# A minibinder on the sheet and loops of Ferredoxin I

A tryptophan lies on the β-sheet of Ferredoxin I, the target, among a phenylalanine, a histidine and several charged side chains. Loops bearing tyrosines border this patch, and a helical minibinder of 93 residues is modelled across it. All structures here are computed, and each outcome rests on a model's rating of the interface, not on a measurement.

Target sequence: MTSLFETEHAQLACRLTEKLGGVYLPENINVTVSAYFARVEISQYGEKVWIHIGNSTGNLGVRAAYKPRGIDEYQVLTRRRDQIEAAIDQLIEERKKA

Starting binder: SEEEKELMEVFKKLEKEVDKMPDDFVYSMLGKAEKYYKIISKSKNSKELLEKIASKFSKKEAIVFLFYVFMEFAEKEDKESLKMIVKVYKLLQ

A model of the two together, with the target as the first chain:
Amino acid sequence: MTSLFETEHAQLACRLTEKLGGVYLPENINVTVSAYFARVEISQYGEKVWIHIGNSTGNLGVRAAYKPRGIDEYQVLTRRRDQIEAAIDQLIEERKKA
Amino acid sequence: SEEEKELMEVFKKLEKEVDKMPDDFVYSMLGKAEKYYKIISKSKNSKELLEKIASKFSKKEAIVFLFYVFMEFAEKEDKESLKMIVKVYKLLQ
């Protein structure tokens, strides 16, 4: 029996949350894990990050998006599971320069 | 269980449909889903829920709405509400 926290979508969400904790305050990071998906949401000083990771081995339900401060629309970072960690790394690096 | 398998199957169908929609449309529904989530929590059955959704949303909007509210009820582990969402999704087909 696989525990919820051992699922691939939960493990990926945890890794992304750890990375984002380097530049966002922990109290502004909301992580949800269920049997169906994992979600990482950030709302900090008008900017937002929204990440959804479906319970699958492919790209179904994989989505990372970023809303910069003062911009009404989300910028899609990636729809691919194999790109999501690198996309978040890039967002973090750009965020550190700001 | 067979109920859990059906809930999973329907959610994956919702994910698949949403993945085909334009990103700006999907994200524009976030605010609407938050606003109308309270309406769903007061619905007594799938027929009442369907009527409320049909009065406010196109079919595409209803699919995105169901996707977002499924996630909220899944987080709360509210199986009865998830079953209601499944019934409404089937009626929209």

Each step makes one mutation in the incumbent, the best binder so far, and is compared with it.

## The rim and the charged side of the sheet

The first step is D24->K, in the binder's second helix, where the aspartate has no lasting contact with the target. Predicted affinity is essentially unchanged, and the starting design remains the incumbent. The lysine rests against target E73 without forming a salt bridge, so proximity to an opposite charge seems to be worth little here.

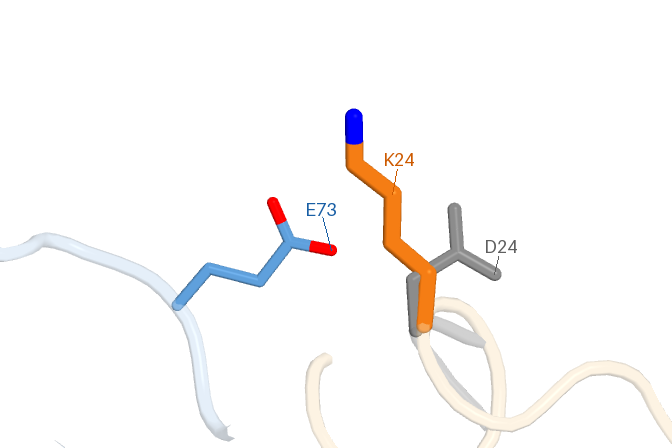
D24->K beside target E73, with the old side chain in gray, the new one in orange and the target's residues in blue. Dashes in these pictures mark polar contacts in a single prediction; the description keeps to bonds found in a majority of the models.

E72->W replaces a glutamate in the fourth helix that forms a salt bridge with target R39. The variant ranks far worse and is dropped. Tryptophan only grazes the arginine. An indole ring can stack against a guanidinium group, but here it apparently offers no substitute for the charge pair.

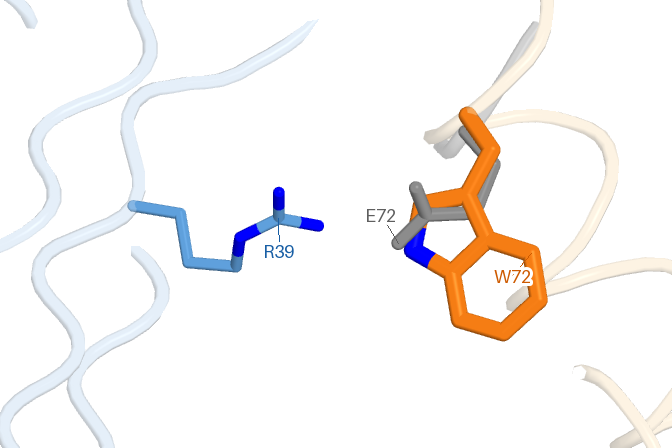
E72->W with target R39.

## The histidine and the flanking loops

Binder E15, in the first helix, hydrogen-bonds to target H52 and lies against L60 and G61 in the adjoining loop. The mutation E15->Y is expected to hurt badly. Tyrosine keeps the loop contacts but loses the histidine bond, and binder K12 and D19 lose their hydrogen bonds to the target backbone. The ring probably displaces a polar network that the glutamate fits.

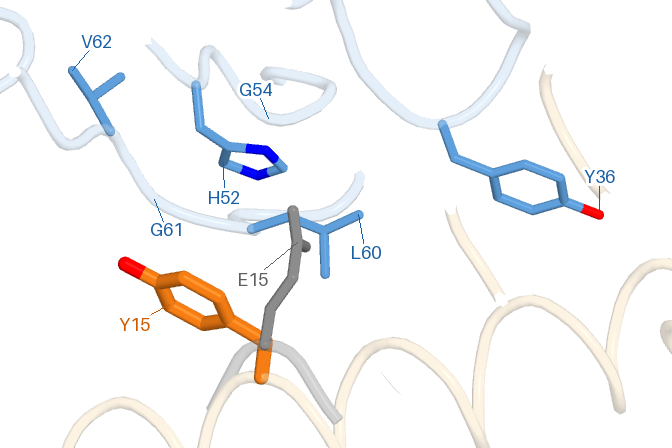
E15->Y among target Y36, H52, L60 and G61.

Y27->T shrinks a second-helix residue that touches target W50, R63, A65 and Y74. The two designs rank about level, so the incumbent stays. Threonine reaches only Y74, while binder V26 comes into contact with R63. The tyrosine's broad footprint may contribute less than it appears to, or its neighbor may make up the loss.

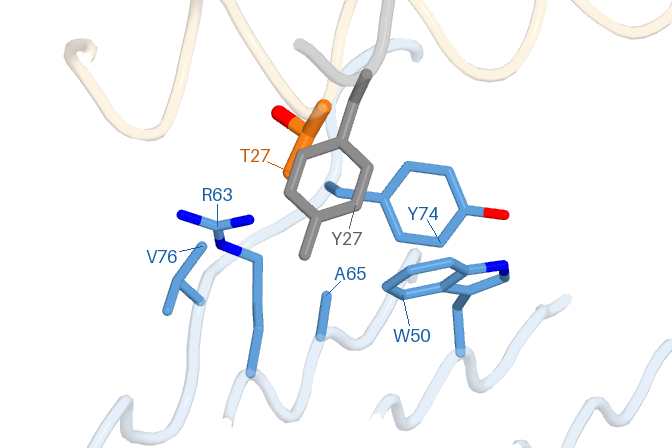
Y27->T with target W50, R63, A65 and Y74.

In the fourth helix, F70->M removes a ring that leans on target Y36. Predicted affinity is much lower. Methionine makes no sustained contact with the target, which suggests that this loop tyrosine needs the broad, rigid face of a ring more than a flexible hydrophobic chain.

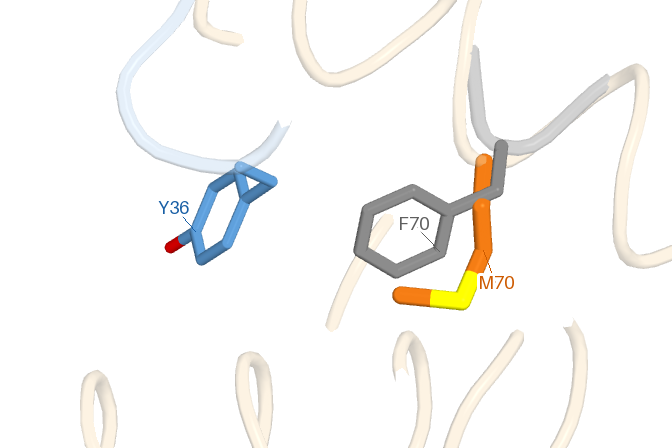
F70->M next to target Y36.

## The aromatic center and the arginine flank

Binder M71, also in the fourth helix, nestles against target F37 and W50. With M71->Y the design ranks far worse, and the model can no longer place the binder reliably. There are thus no new contacts to read, but a stiff ring may be too bulky for a space that an unbranched chain can thread.

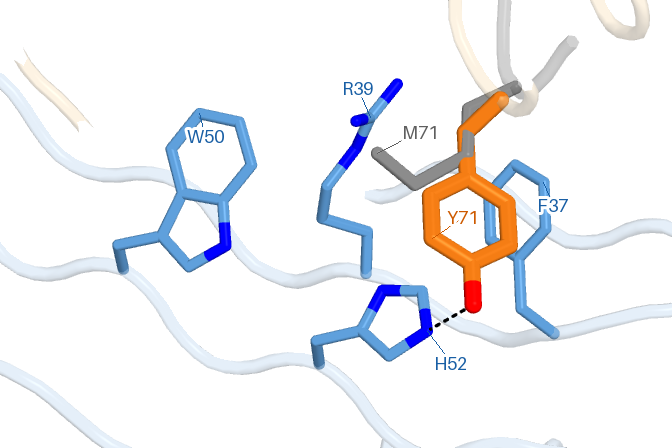
M71->Y among target F37, R39, W50 and H52.

D19->P alters a first-helix aspartate that forms a salt bridge with target R63, a hydrogen bond to the backbone of target G61 and, through its own backbone, another to target R79. The mutation is expected to hurt severely, and the binding mode becomes uncertain. Proline removes the carboxylate and constrains the main chain, and either change could be responsible.

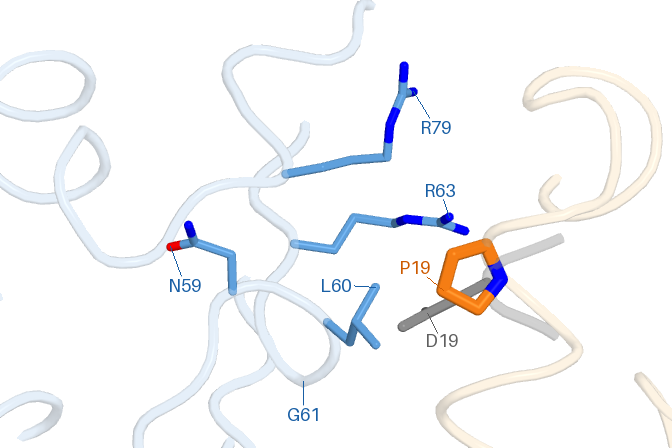
D19->P near target L60, G61, R63 and R79.

Y27->G strips away the side chain that spans target W50, R63, A65 and Y74. Predicted affinity is higher, and this variant becomes the incumbent. The glycine forms a backbone-to-backbone hydrogen bond with target Y74. Binder E34 gains a hydrogen bond to that tyrosine and a salt bridge with target K48, and binder V26 meets R63. A few contacts lapse, including the salt bridge from binder D19 to R63. Having no side chain probably lets the helix approach the loop more closely than either tyrosine or threonine allows.

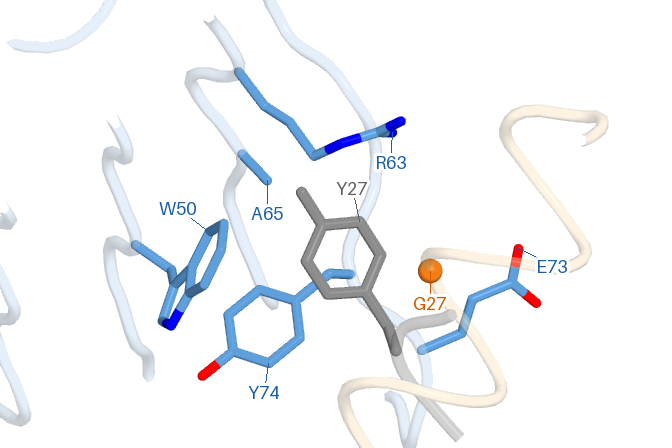
Y27->G with target W50, R63, A65, E73 and Y74.

## Behind the interface and around the tryptophan

L49->A lies in the third helix, where the leucine makes no regular contact with the target. The design ranks much worse, and the leucine is kept. Alanine does not reach the target either, yet binder G27 and E34 lose their hold on target Y74. The leucine may support the helical bundle that positions them.

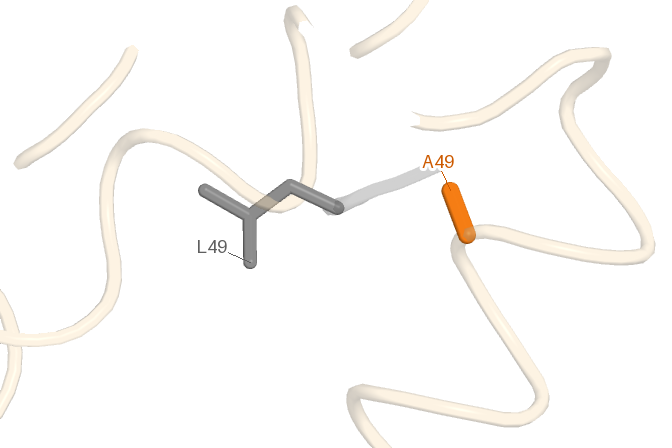
L49->A, with the old binder laid onto the new pose and no target residue near enough to draw.

In the incumbent, binder M71 touches target F37, R39, W50 and H52. The step M71->F gives far lower predicted affinity and no dependable placement of the binder. Since phenylalanine fares like tyrosine, the ring, more than the hydroxyl, is the likely obstacle.

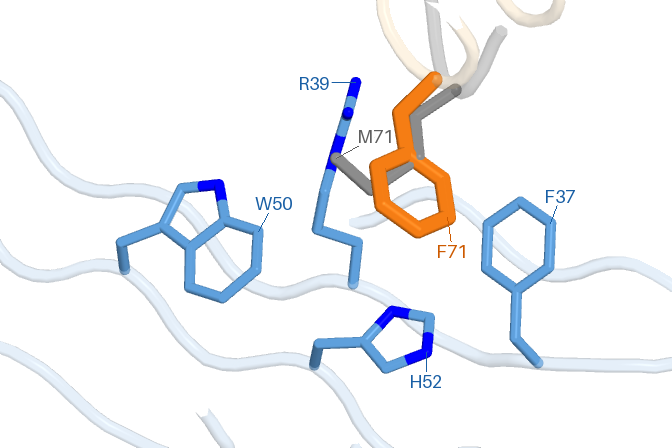
M71->F among target F37, R39, W50 and H52.

L30->E puts a charge in the second helix, where leucine covers target W50 and Y74. This is expected to hurt greatly. The glutamate ends up near target E41, and the backbone bond between binder G27 and target Y74 disappears. Lost hydrophobic contact and repulsion between the acids probably both contribute.

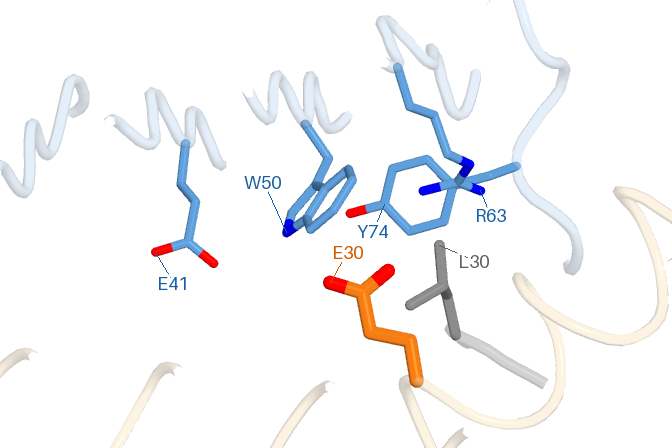
L30->E with target E41, W50, R63 and Y74.

## The aromatic patch and the margins

Binder F11 extends from the first helix to target Y36, F37 and H52. F11->L ranks far worse, leaving the model unsure where the binder sits. Leucine is still hydrophobic, but it is smaller and not flat, and presumably cannot bridge these target rings.

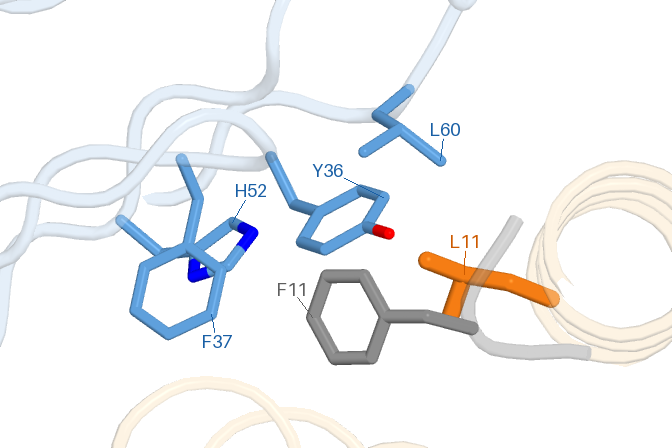
F11->L among target Y36, F37, H52 and L60.

D24->S changes an aspartate that now just brushes target E73. Predicted affinity is lower, and the aspartate stays. Serine has no persistent target contact. The contacts do not explain the decline, particularly as lysine was tolerated here in the starting design.

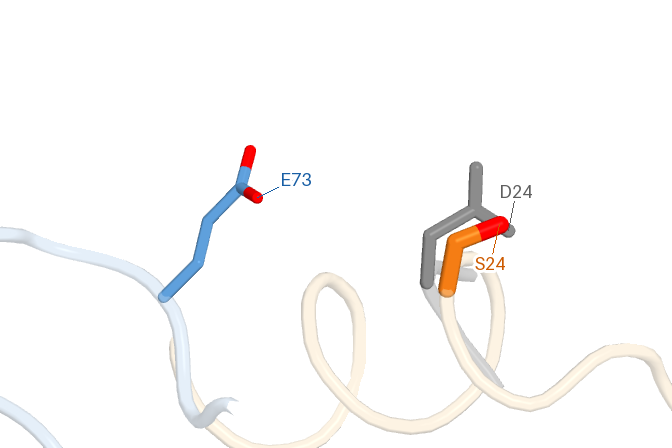
D24->S beside target E73.

In the fifth helix, L82->Y enlarges a residue that makes only glancing contact with target Y36. The variant ranks well below the incumbent, a large change for the worse. Tyrosine finds no stable partner on the target. Binder L7 and M8 lose contact with target Y36 and A35, respectively, and target R63 trades binder D23 for D19. The added bulk may push the first helix out of position.

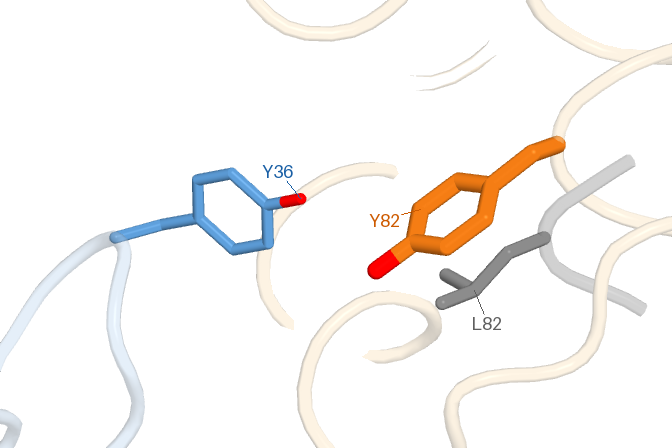
L82->Y near target Y36.

## The middle of the sheet

M71->Q substitutes a polar chain of similar length for the methionine lying among target F37, R39, W50 and H52. The mutation is expected to help, and it joins G27 in a new incumbent. Glutamine preserves those contacts and adds a hydrogen bond to R39. It likely succeeds where the rings fail because it is slender like methionine, while its amide suits the charged edge of this aromatic hollow.

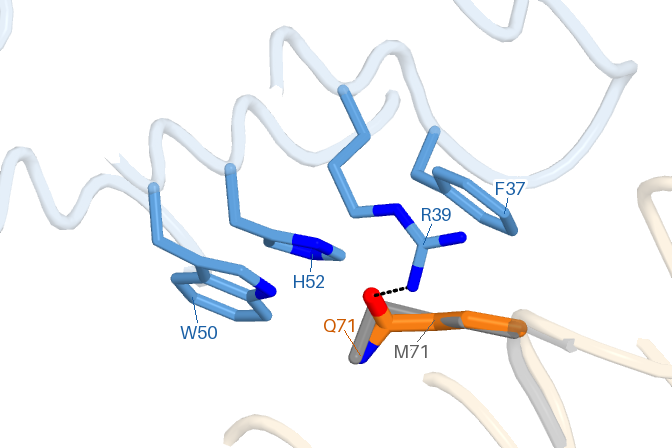
M71->Q among target F37, R39, W50 and H52.

## The paired arginines and the neighboring loop

Binder D23, in the second helix, forms salt bridges with target R63 and R79 and touches V76. After D23->R, predicted affinity is far lower and the model finds no convincing arrangement of the complex. The reversal would both remove the salt bridges and bring a positive charge up to the arginines, a plausible cause.

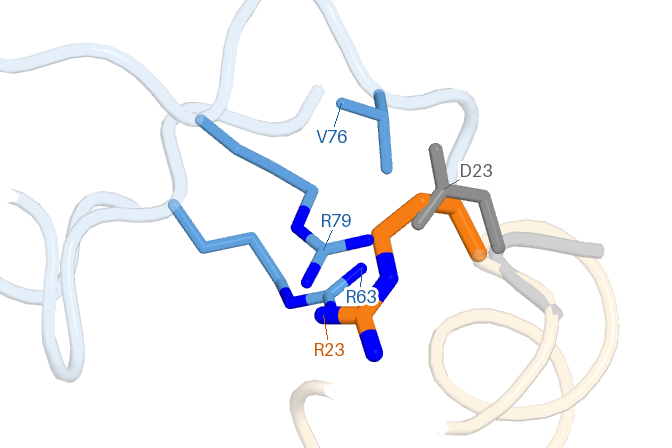
D23->R laid onto the earlier design's pose, with target R63, V76 and R79.

D23->E lengthens that same arginine-binding side chain by one methylene. It ranks far worse, so aspartate is retained. Glutamate keeps the salt bridges and the V76 contact, but hydrogen bonds vanish elsewhere, from binder K12 to the backbone of target N55 and from binder E75 to target N30. The extra length may shift the whole binder, in which case reach matters as well as charge.

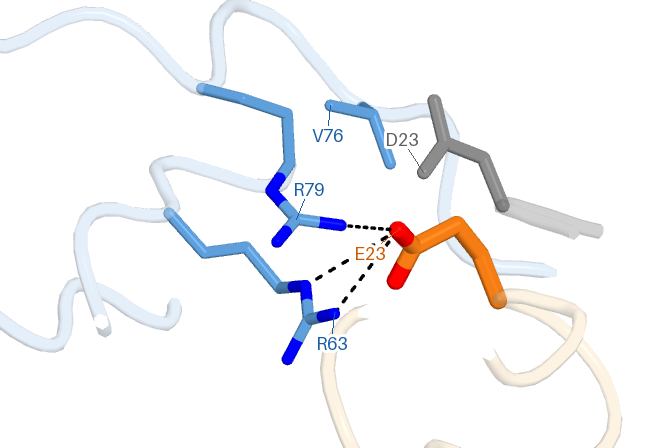
D23->E with target R63, V76 and R79.

K16->F changes a first-helix lysine that lies along target L60. Predicted affinity holds about steady, and the mutation is not carried forward. Phenylalanine touches the same leucine and nothing new, so the lysine's aliphatic stem probably supplies what this contact needs.

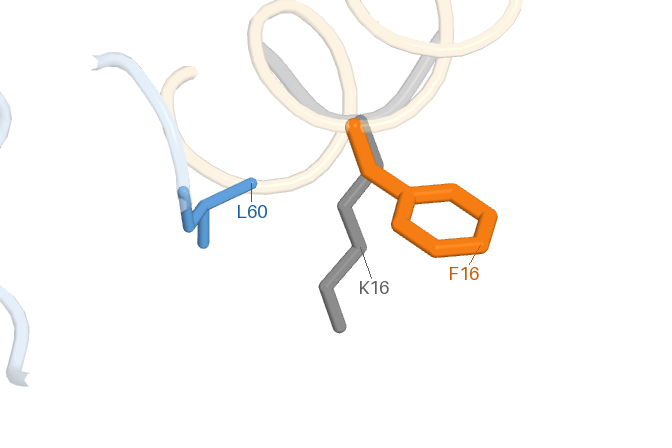
K16->F beside target L60.

V26->L enlarges a second-helix valine that sits against target R63. It is expected to hurt substantially and is set aside. Leucine still touches the arginine, but R63 exchanges its salt bridge with binder D23 for one with D19, and binder E15 loses its bond to target H52. A slightly larger side chain seems enough to disturb the surrounding polar contacts.

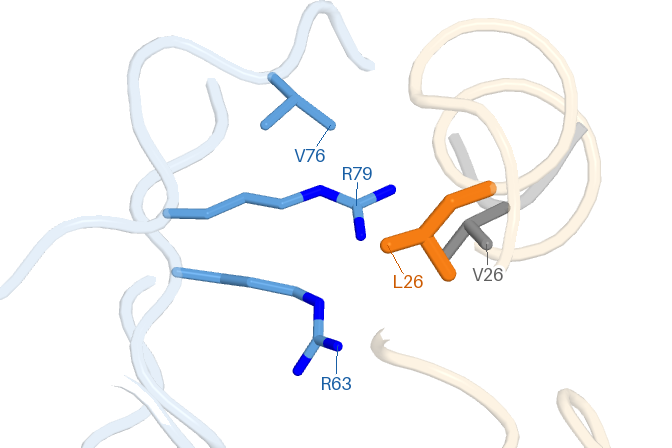
V26->L with target R63, V76 and R79.

## The assembled interface

The best design carries Y27->G/M71->Q. It ranks far better than the start, and its interface is predicted with confidence.

Final binder: SEEEKELMEVFKKLEKEVDKMPDDFVGSMLGKAEKYYKIISKSKNSKELLEKIASKFSKKEAIVFLFYVFQEFAEKEDKESLKMIVKVYKLLQ

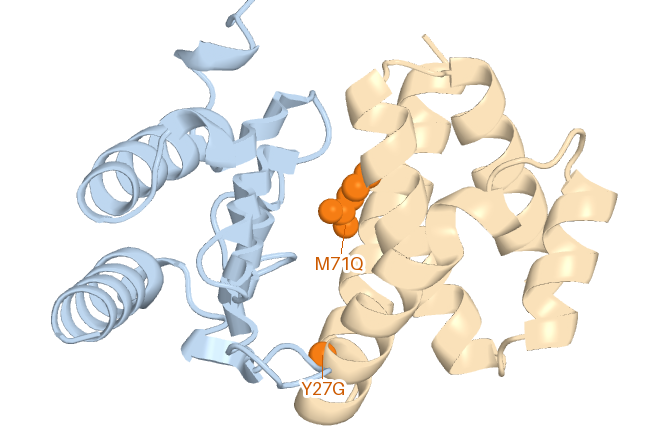
The whole final complex, with the target in pale blue, the binder in pale orange and the side chains that differ from the start as orange spheres.

The predictions favor a binder that covers the target's rings closely without crowding them. Target Y36 is best served by phenylalanine at binder positions 11 and 70, with F11 also reaching target F37 and H52. Hydrophobic binder L30 suits target W50 and Y74. Position 71 prefers a slender chain, ideally glutamine that can hydrogen-bond to target R39, and rejects aromatic rings. At position 27, glycine does best, letting the backbone meet target Y74 while binder E34 engages Y74 and K48.

Around this center, the model prefers well-placed acids: binder E72 for target R39, E15 for H52, D19 for the backbone of G61, and specifically aspartate at position 23 for R63 and R79. Binder positions 16 and 24 offer no predicted gain from the substitutions tried. The changes to avoid are an acid near target E41 at position 30, a positive or longer residue at 23, proline at 19, extra bulk at 26 or 82, and trimming binder L49, which appears to support the interface from behind.